# Editing a nanobody against a DUF1249 protein

The target is a DUF1249 domain-containing protein from Pseudomonadota.

Target sequence: MMQTLRQGRMPRNSLVAPLPNSFSGLMEMYEGNYIRLRKLLGDKDSMPAVAVSRVDHGMDLYLQVLEQTKYTATIALTYYFSDAEEGFLAYPNLKLRIYYDALQAEVMSQAYKRRDPNFHAFNHKVDPTLLKRWRMNRFLYKWLSYCDRQGHSFQVGATSGQNQLITKNVEIPLQDKASSSTIIE

Starting nanobody, numbered sequentially along the chain: QVQLQESGGGLVQAGGSLRLSCAASGSILVIFVMGWYRQAPGKEREFVATISRNGSTNYADSVKGRFTISRDNAKNTVYLQMNSLKPEDTAVYYCAVSQLPEVDSEEDFDYWGQGTQVTVSS

Predicted starting complex, target first:
């Protein structure tokens, strides 16, 4: 019942419906995510294959470029942090698809370690309903906006002064949070 | 899904103290921000306090110095210690959690509790 009480609340001065139930609303989200993601990643021809962006007073943001063609890219983007019960957790651990020709980006899948035996793992695909696709891509939109405000960037070179970009000997935390692991670049 | 269970509300005399707690359970693995909002009769819901997973806190001006938010990450539980209570603090207090590392509005919270009544008598 509390969820029902919250459904009718609108931001002040907003004429937009609280949930987009339309294809056009979803496409606007994809376009917004493209802009934010391109700002985060920089030039497609100089994206590092594996990298960490480190900022003051924030968590390290991890990038892996999983596939890149002339027209598309598929990347993984996540934090890693320790959890007393699970060791290290990758979260939100998003797989993202970038369509350079359409100027759009979308969430393809989310996966992370399960802590609840009844929890189904997020698989490699976002639920096909428009509402559920919209919710995941709205999460991405807010998350990318936060990453930008924190000063994260994967642009290679000296132009970014707000973060430390690490592209050599990148370590992805493993189940053993005490050990050092080196990722071959 | 995530379920939020609030407790600790009740009736207290002005100047008194009350401690709210809210435990989050369910399928969510990561709760970055936990917080409290309140709604008095006939008024809009208002921000009270938030706490991030790393312990960073933020408070509404009206409660600074009197309220203290804390959390237990192992139990996914957030607490609100309310001291020097005033009749103006009378409201339904709602627990909220977010999967975003930082929040700037009510819309950033993914899950909300049912609310617990706090009544401060003069």
């Amino acid at each position: 019942m509390m969820q029902t009480l919250r459904q009718g609340r609108m931001p002040r001065n907003s004429l937009v419906a609280p949930l987009p139930n339309s294809f056009s609303g979803l496409m606007e989200m994809y376009e917004g995510n493209y802009i934010r993601l391109r700002k985060l990643l920089g030039d497609k021809d100089s994206m590092p294959a594996v990298a960490v962006s480190r900022v003051d007073h924030g968590m390290d943001l991890y990038l892996q470029v999983l596939e890149q063609t002339k027209y598309t890219a598929t990347i993984a983007l996540t934090y890693y942090f320790s959890d007393a019960e699970e060791g290290f957790l990758a979260y939100p651990n998003l797989k993202l698809r970038i369509y350079y020709d359409a100027l759009q980006a979308e969430v393809m899948s989310q996966a992370y370690k399960r802590r609840d035996p009844n929890f189904h793992a997020f698989n490699h695909k976002v639920d096909p309903t428009l509402l559920k696709r919209w919710r995941m891509n709205r999460f991405l939109y807010k998350w990318l906006s936060y990453c930008d405000r924190q000063g994260h960037s994967f642009q290679v070179g000296a132009t970014s002064g707000q973060n430390q970009l690490i592209t050599k000997n990148v370590e992805i935390p493993l189940q053993d949070k005490a050990s050092s692991s080196t990722i071959i670049e | 899904q995530v379920q939020l269970q609030e407790s600790g509300g009740g009736l207290v005399q002005a100047g008194g103290s009350l401690r709210l707690s809210c435990a989050a359970s369910g399928s969510i693995l990561v709760i970055f921000v936990m917080g409290w909002y309140r709604q008095a009769p006939g008024k809009e819901r208002e921000f009270v306090a938030t706490i991030s997973r790393n312990g960073s806190t933020n408070y509404a001006d009206s409660v600074k110095g009197r309220f203290t938010i804390s959390r237990d990450n192992a139990k996914n539980t957030v607490y609100l210690q309310m001291n020097s209570l005033k009749p103006e603090d009378t409201a339904v207090y709602y627990c909220a959690v977010s999967q975003l590392p930082e929040v700037d509005s009510e819309e950033d919270f993914d899950y909300w509790g049912q609310g617990t009544q706090v009544t401060v008598s003069s």

Every structure and every effect on binding described here is a computational prediction, not a measurement.

## F32I/P101V/E107G

Nanobody F32, in CDR1, rests against target M59, Y79, F81 and Y91. In CDR3, P101 meets target M59, Y79, W143 and Y146, while E107 grazes R138 and K142. Does the F32I/P101V/E107G variant gain or lose affinity?

It is predicted to lose a great deal, so the starting design remains the current lead. No reliable binding pose emerges. Removing an aromatic ring and a rigid proline may loosen the fit, but no single edit can be blamed.

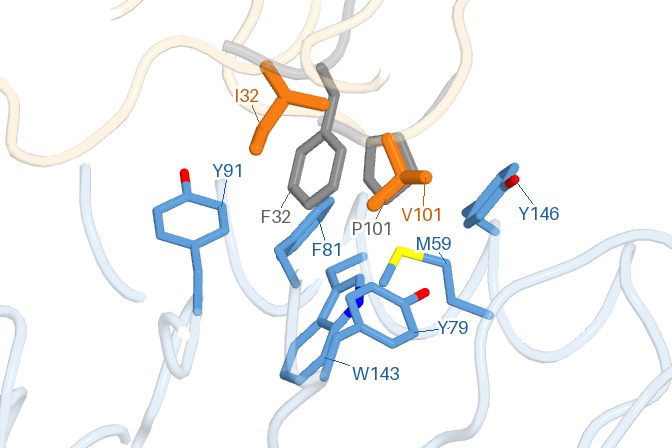
P101V and F32I (old side chains gray, new orange) with target M59, Y79, F81, Y91, W143 and Y146 (blue). Here and below, any dashes link polar atoms that lie close in one sampled model; only those that persist from model to model count as bonds in the text.

## L29Y/Q99R/E102R

Nanobody L29, in CDR1, lies against target Y112. In CDR3, Q99 brushes target Y91 and F139, while E102 contacts Y146 and hydrogen-bonds to Q150. What is the expected effect of L29Y/Q99R/E102R?

It is expected to diminish binding sharply. The nanobody cannot be placed with confidence, perhaps because the added arginines suit a site bearing target R138, K142 and R149 poorly.

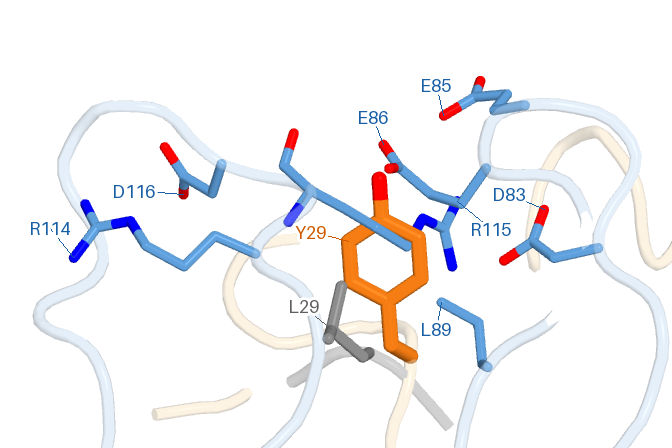
L29Y overlaid on the earlier pose, near target D83, E85, L89 and R114.

## L29Q/E106W/D108R

Nanobody L29 contacts target Y112. In CDR3, E106 has no regular partner, and D108 forms a salt bridge with target K142. Does L29Q/E106W/D108R improve or worsen binding?

It greatly worsens predicted binding and leaves the pose uncertain. Reversing the charge opposite target K142 is a plausible cause, though the other edits may contribute.

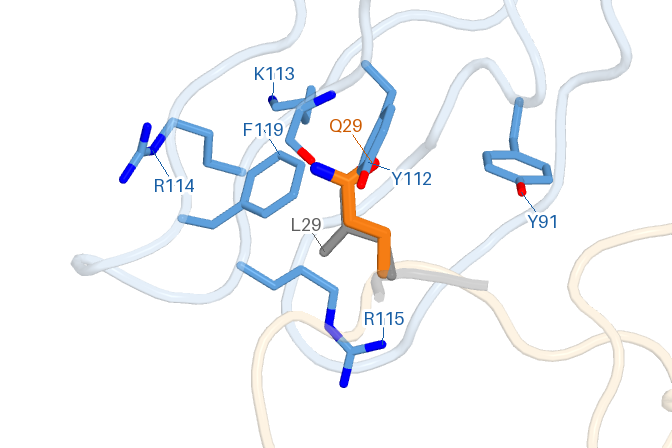
L29Q overlaid on the earlier pose, near target Y91, Y112 and R114.

## Q99V

Nanobody Q99 only skims target Y91 and F139. Does the Q99V variant gain or lose affinity?

Predicted affinity falls steeply, with no dependable pose. Such light contacts do not explain so large a loss. Valine, branched near the backbone and lacking glutamine's amide, may alter the shape of CDR3.

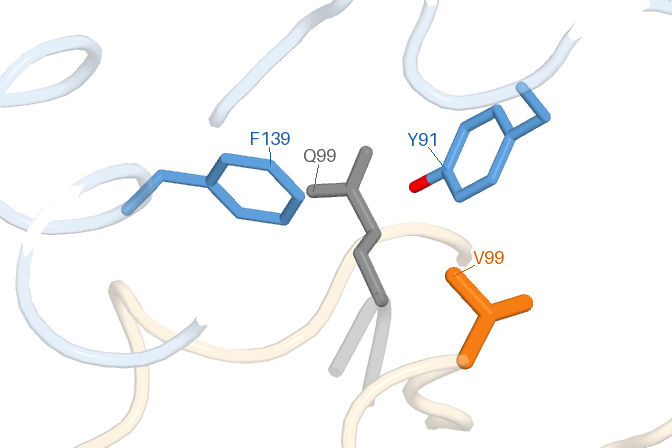
Q99V beside target Y91 and F139.

## S27F/L29K/F32V

In CDR1, S27 grazes target Y112 and D116, L29 leans on Y112, and F32 contacts M59, Y79, F81 and Y91. What should S27F/L29K/F32V do to binding?

It is expected to have essentially no effect, and the current lead stays. In a different pose, F27 lies along target E86, G87, F88 and L89, K29 brushes F81, S82 and D83, and V32 has no lasting contact. The new packing may offset what F32 supplied.

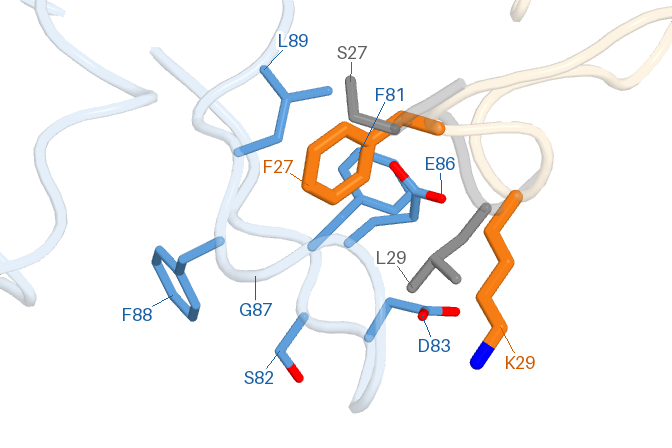
S27F and L29K near target F81, S82, F88 and L89, with the earlier nanobody overlaid on the variant's pose.

## L100W

L100, in CDR3, nestles against F139, K142 and W143 on a target helix. Does L100W improve or worsen binding?

It worsens modelled binding, and no trustworthy pose remains. Tryptophan is also hydrophobic, but its rigid indole is probably too bulky for the space leucine fills.

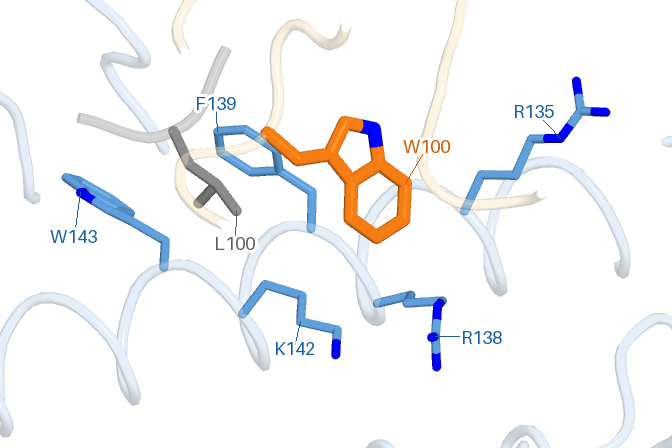
L100W with target R135, R138, F139, K142 and W143.

## R53Y/E106Y/D108W

R53, in CDR2, lies against target F81. Nanobody E106 has no consistent contact, and D108 pairs with target K142. Does the R53Y/E106Y/D108W variant gain or lose affinity?

It is predicted to lose affinity, and its placement is unresolved. Tryptophan cannot keep the salt bridge, which may account for part of the loss.

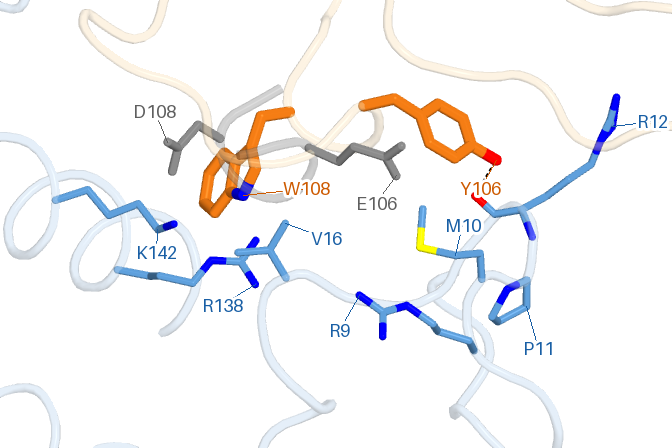
D108W and E106Y near target R9, R12, R138 and K142.

## L29S/R53W/P101F

Nanobody L29 touches target Y112, R53 touches F81, and P101 sits among M59, Y79, W143 and Y146. What effect is expected from L29S/R53W/P101F?

It is expected to enhance binding, and this variant becomes the current lead. In a shifted pose, F101 keeps proline's partners and adds target Y91 and P92. S29 grazes target Y91, while W53 has no steady partner. Phenylalanine probably fills this aromatic pocket more fully, although no variant isolates its contribution.

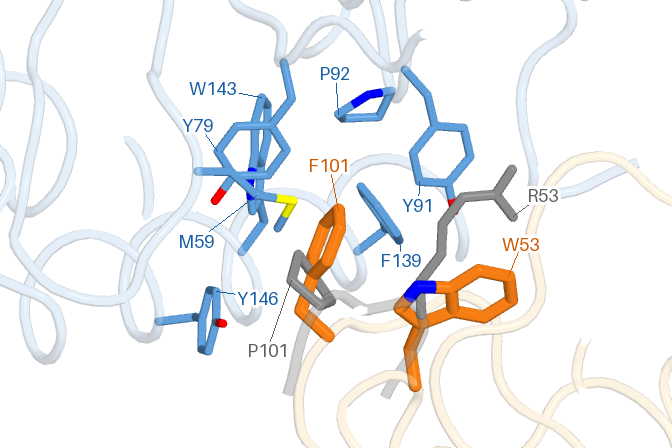
P101F and R53W with target M59, Y79, Y91, P92, W143 and Y146.

## E107W

Nanobody E107 makes glancing contact with target R138. Does E107W improve or worsen binding?

It worsens computed binding. The pose shifts, yet W107 still only skims target R138. The edit seems to give up a negative charge near basic residues without gaining useful packing.

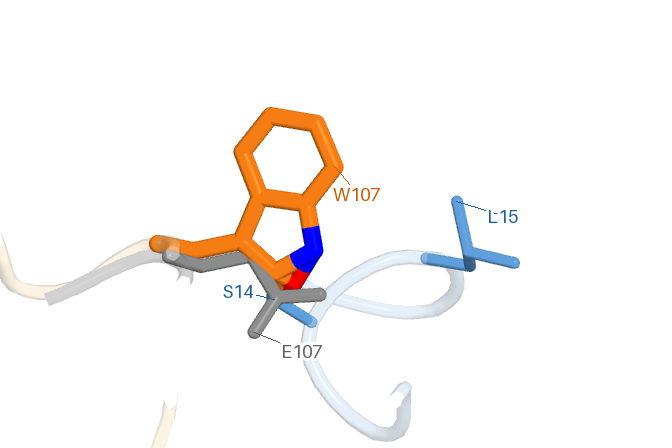
E107W near target S14 and L15, with the earlier nanobody overlaid on the variant's pose.

## S29I

Nanobody S29 lightly touches target Y91. Does the S29I variant gain or lose affinity?

Neither: predicted affinity is about unchanged, so the current lead keeps serine. As the pose adjusts, I29 settles against target L89 and nanobody E107 against target R12. Added contacts need not bring a net benefit.

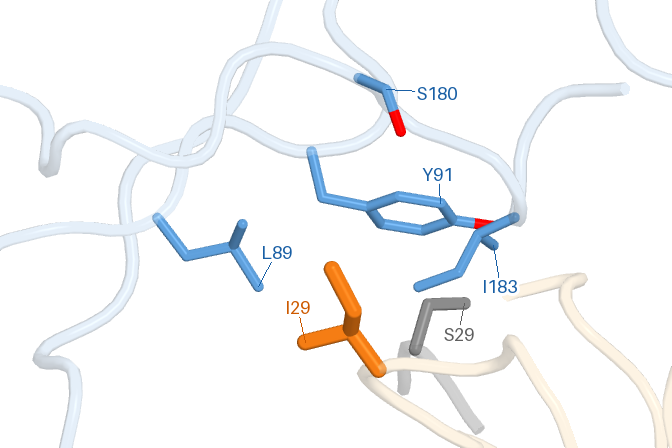
S29I with target L89, Y91, S180 and I183.

## V33I

V33, in CDR1, makes no sustained contact with the target. What is the expected effect of V33I?

It is expected to enhance binding greatly, and the edit joins the current lead. I33 has no steady target partner either, but the pose shifts and nanobody V30 gains packing against target F81 and L89. Meanwhile, nanobody F32 loses its packing against target Y91, and D104 its salt bridge to target K142. The effect seems indirect: the larger side chain may reposition CDR1.

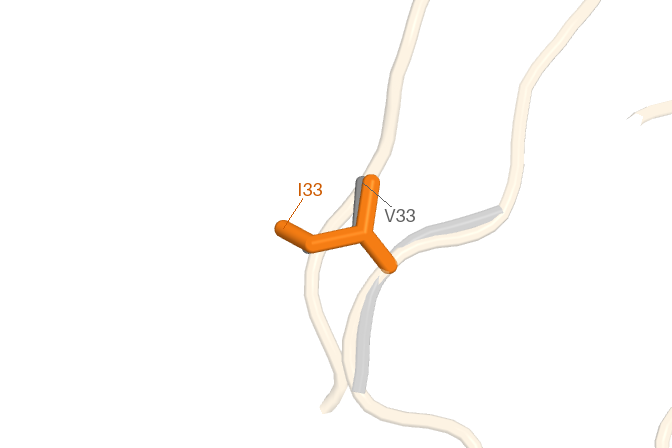
V33I, with the earlier nanobody overlaid on the variant's pose and no target residue close enough to draw.

## S105L/E106N/D108W

In CDR3, S105 and E106 lack regular partners, while D108 now forms salt bridges with target R138 and K142. Does S105L/E106N/D108W improve or worsen binding?

It severely worsens predicted binding, leaving no credible pose. Losing the salt bridges is a likely reason. Every variant replacing D108 fares worse, though each carries other edits too.

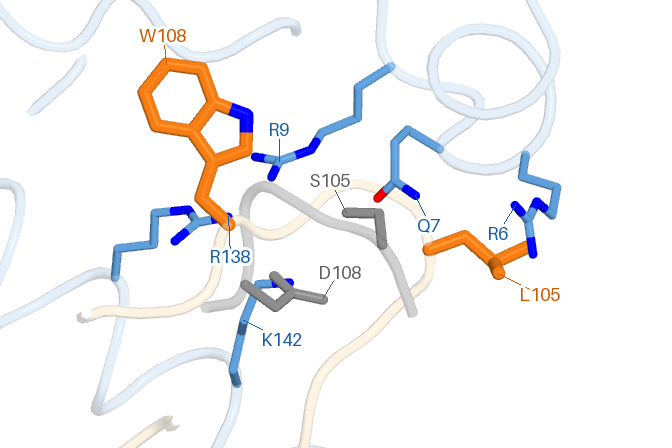
D108W and S105L overlaid on the earlier pose, near target R6, Q7, R9, R138 and K142.

## S29L

Nanobody S29 brushes target Y91, and S29L restores the starting residue. Does this variant gain or lose affinity?

It loses predicted affinity. The pose moves and L29 finds no stable contact. Size alone is an unlikely explanation, since isoleucine is tolerated, albeit in a design without V33I.

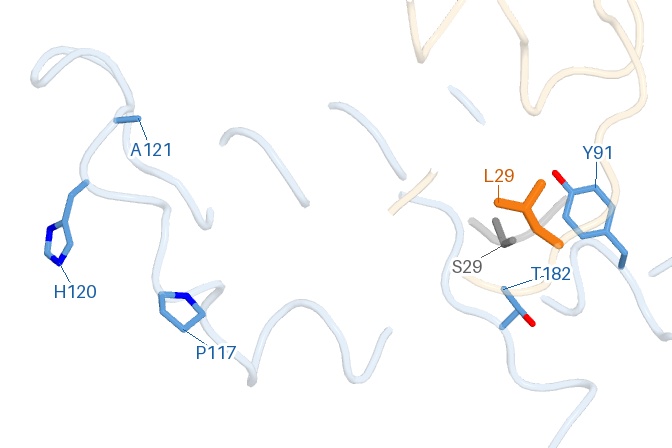
S29L with target Y91, P117, H120, A121 and T182.

## S29T

S29T adds a methyl group to the nanobody serine that grazes target Y91. What should this do to binding?

It is expected to diminish binding. In a shifted pose, T29 only skims target Y91 and I184. Keeping the hydroxyl is apparently not enough, and the contacts leave the loss unexplained.

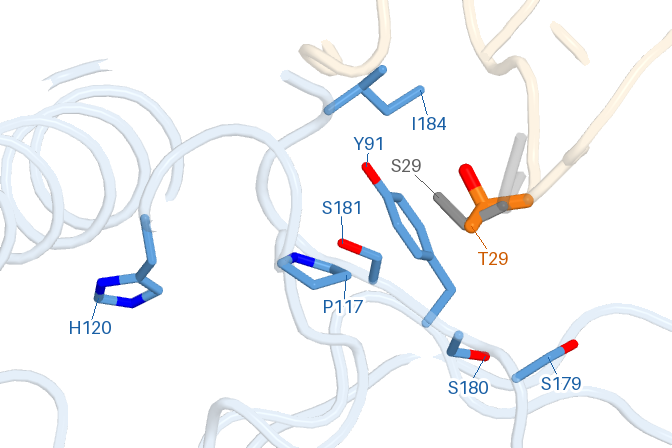
S29T with target Y91, P117, H120 and I184.

## V30L/F101L/E106P

V30, in CDR1, rests on target F81, L89 and Y91. Nanobody F101 fills the pocket of target M59, Y79, Y91, P92, W143 and Y146, while E106 has no fixed partner. Does V30L/F101L/E106P improve or worsen binding?

It makes modelled binding far worse. In a different pose, L30 keeps valine's partners, but L101 retains only target M59, Y79 and Y146. Leucine probably underfills the pocket, though proline may also distort CDR3.

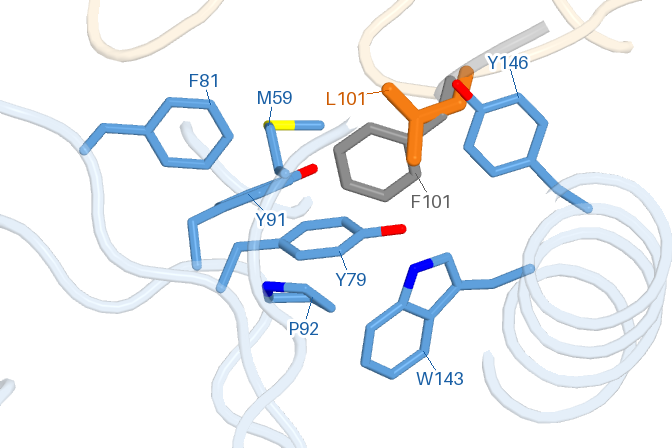
F101L among target M59, Y79, Y91, P92, W143 and Y146.

## S105Y

Nanobody S105 has no persistent target contact. Does the S105Y variant gain or lose affinity?

It suffers a large predicted loss. Y105 just reaches target P11, the pose shifts, and nanobody V30 loses its packing against target L89. Bulk here may push the nanobody out of its better fit.

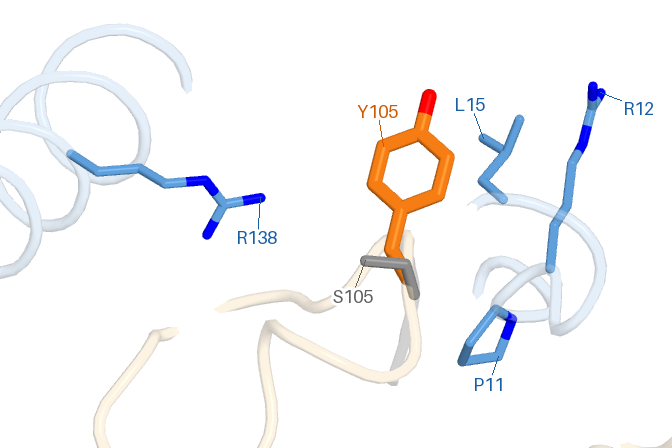
S105Y near target P11, R12, L15 and R138, with the earlier nanobody overlaid on the variant's pose.

## What this target wants from a binder

The best design carries L29S/V33I/R53W/P101F. Its interface is confidently modelled, and it is predicted to bind far better than the start.

Final sequence: QVQLQESGGGLVQAGGSLRLSCAASGSISVIFIMGWYRQAPGKEREFVATISWNGSTNYADSVKGRFTISRDNAKNTVYLQMNSLKPEDTAVYYCAVSQLFEVDSEEDFDYWGQGTQVTVSS

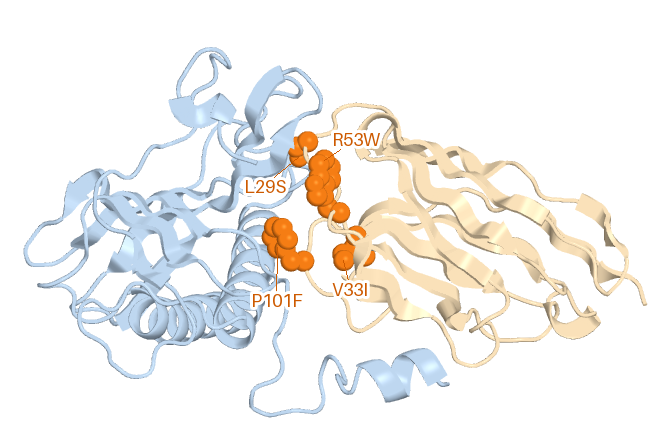
The whole final complex, with the target pale blue, the nanobody pale orange and side chains that differ from the start as orange spheres.

The predictions favor a hydrophobic center: phenylalanine at nanobody position 101, in the pocket around target Y79, Y91, W143 and Y146, and leucine at 100 against target F139 and K142. Alongside, nanobody V30 covers target F81, L89 and Y91, F32 meets M59 and F81, and W53 now rests on F81. Isoleucine is preferred at nanobody position 33, apparently for positioning, and serine is a sound choice at 29. Nanobody Q99, which makes a backbone hydrogen bond to target Y91, is best kept.

Around that center, the predictions favor acidic side chains: nanobody D108 pairs with target R138 and K142, and E102 pairs with target R149 while resting on Y146. They argue against removing or reversing these charges, shrinking F101, putting valine at 99, or placing bulky aromatics at 100, 105 or 107.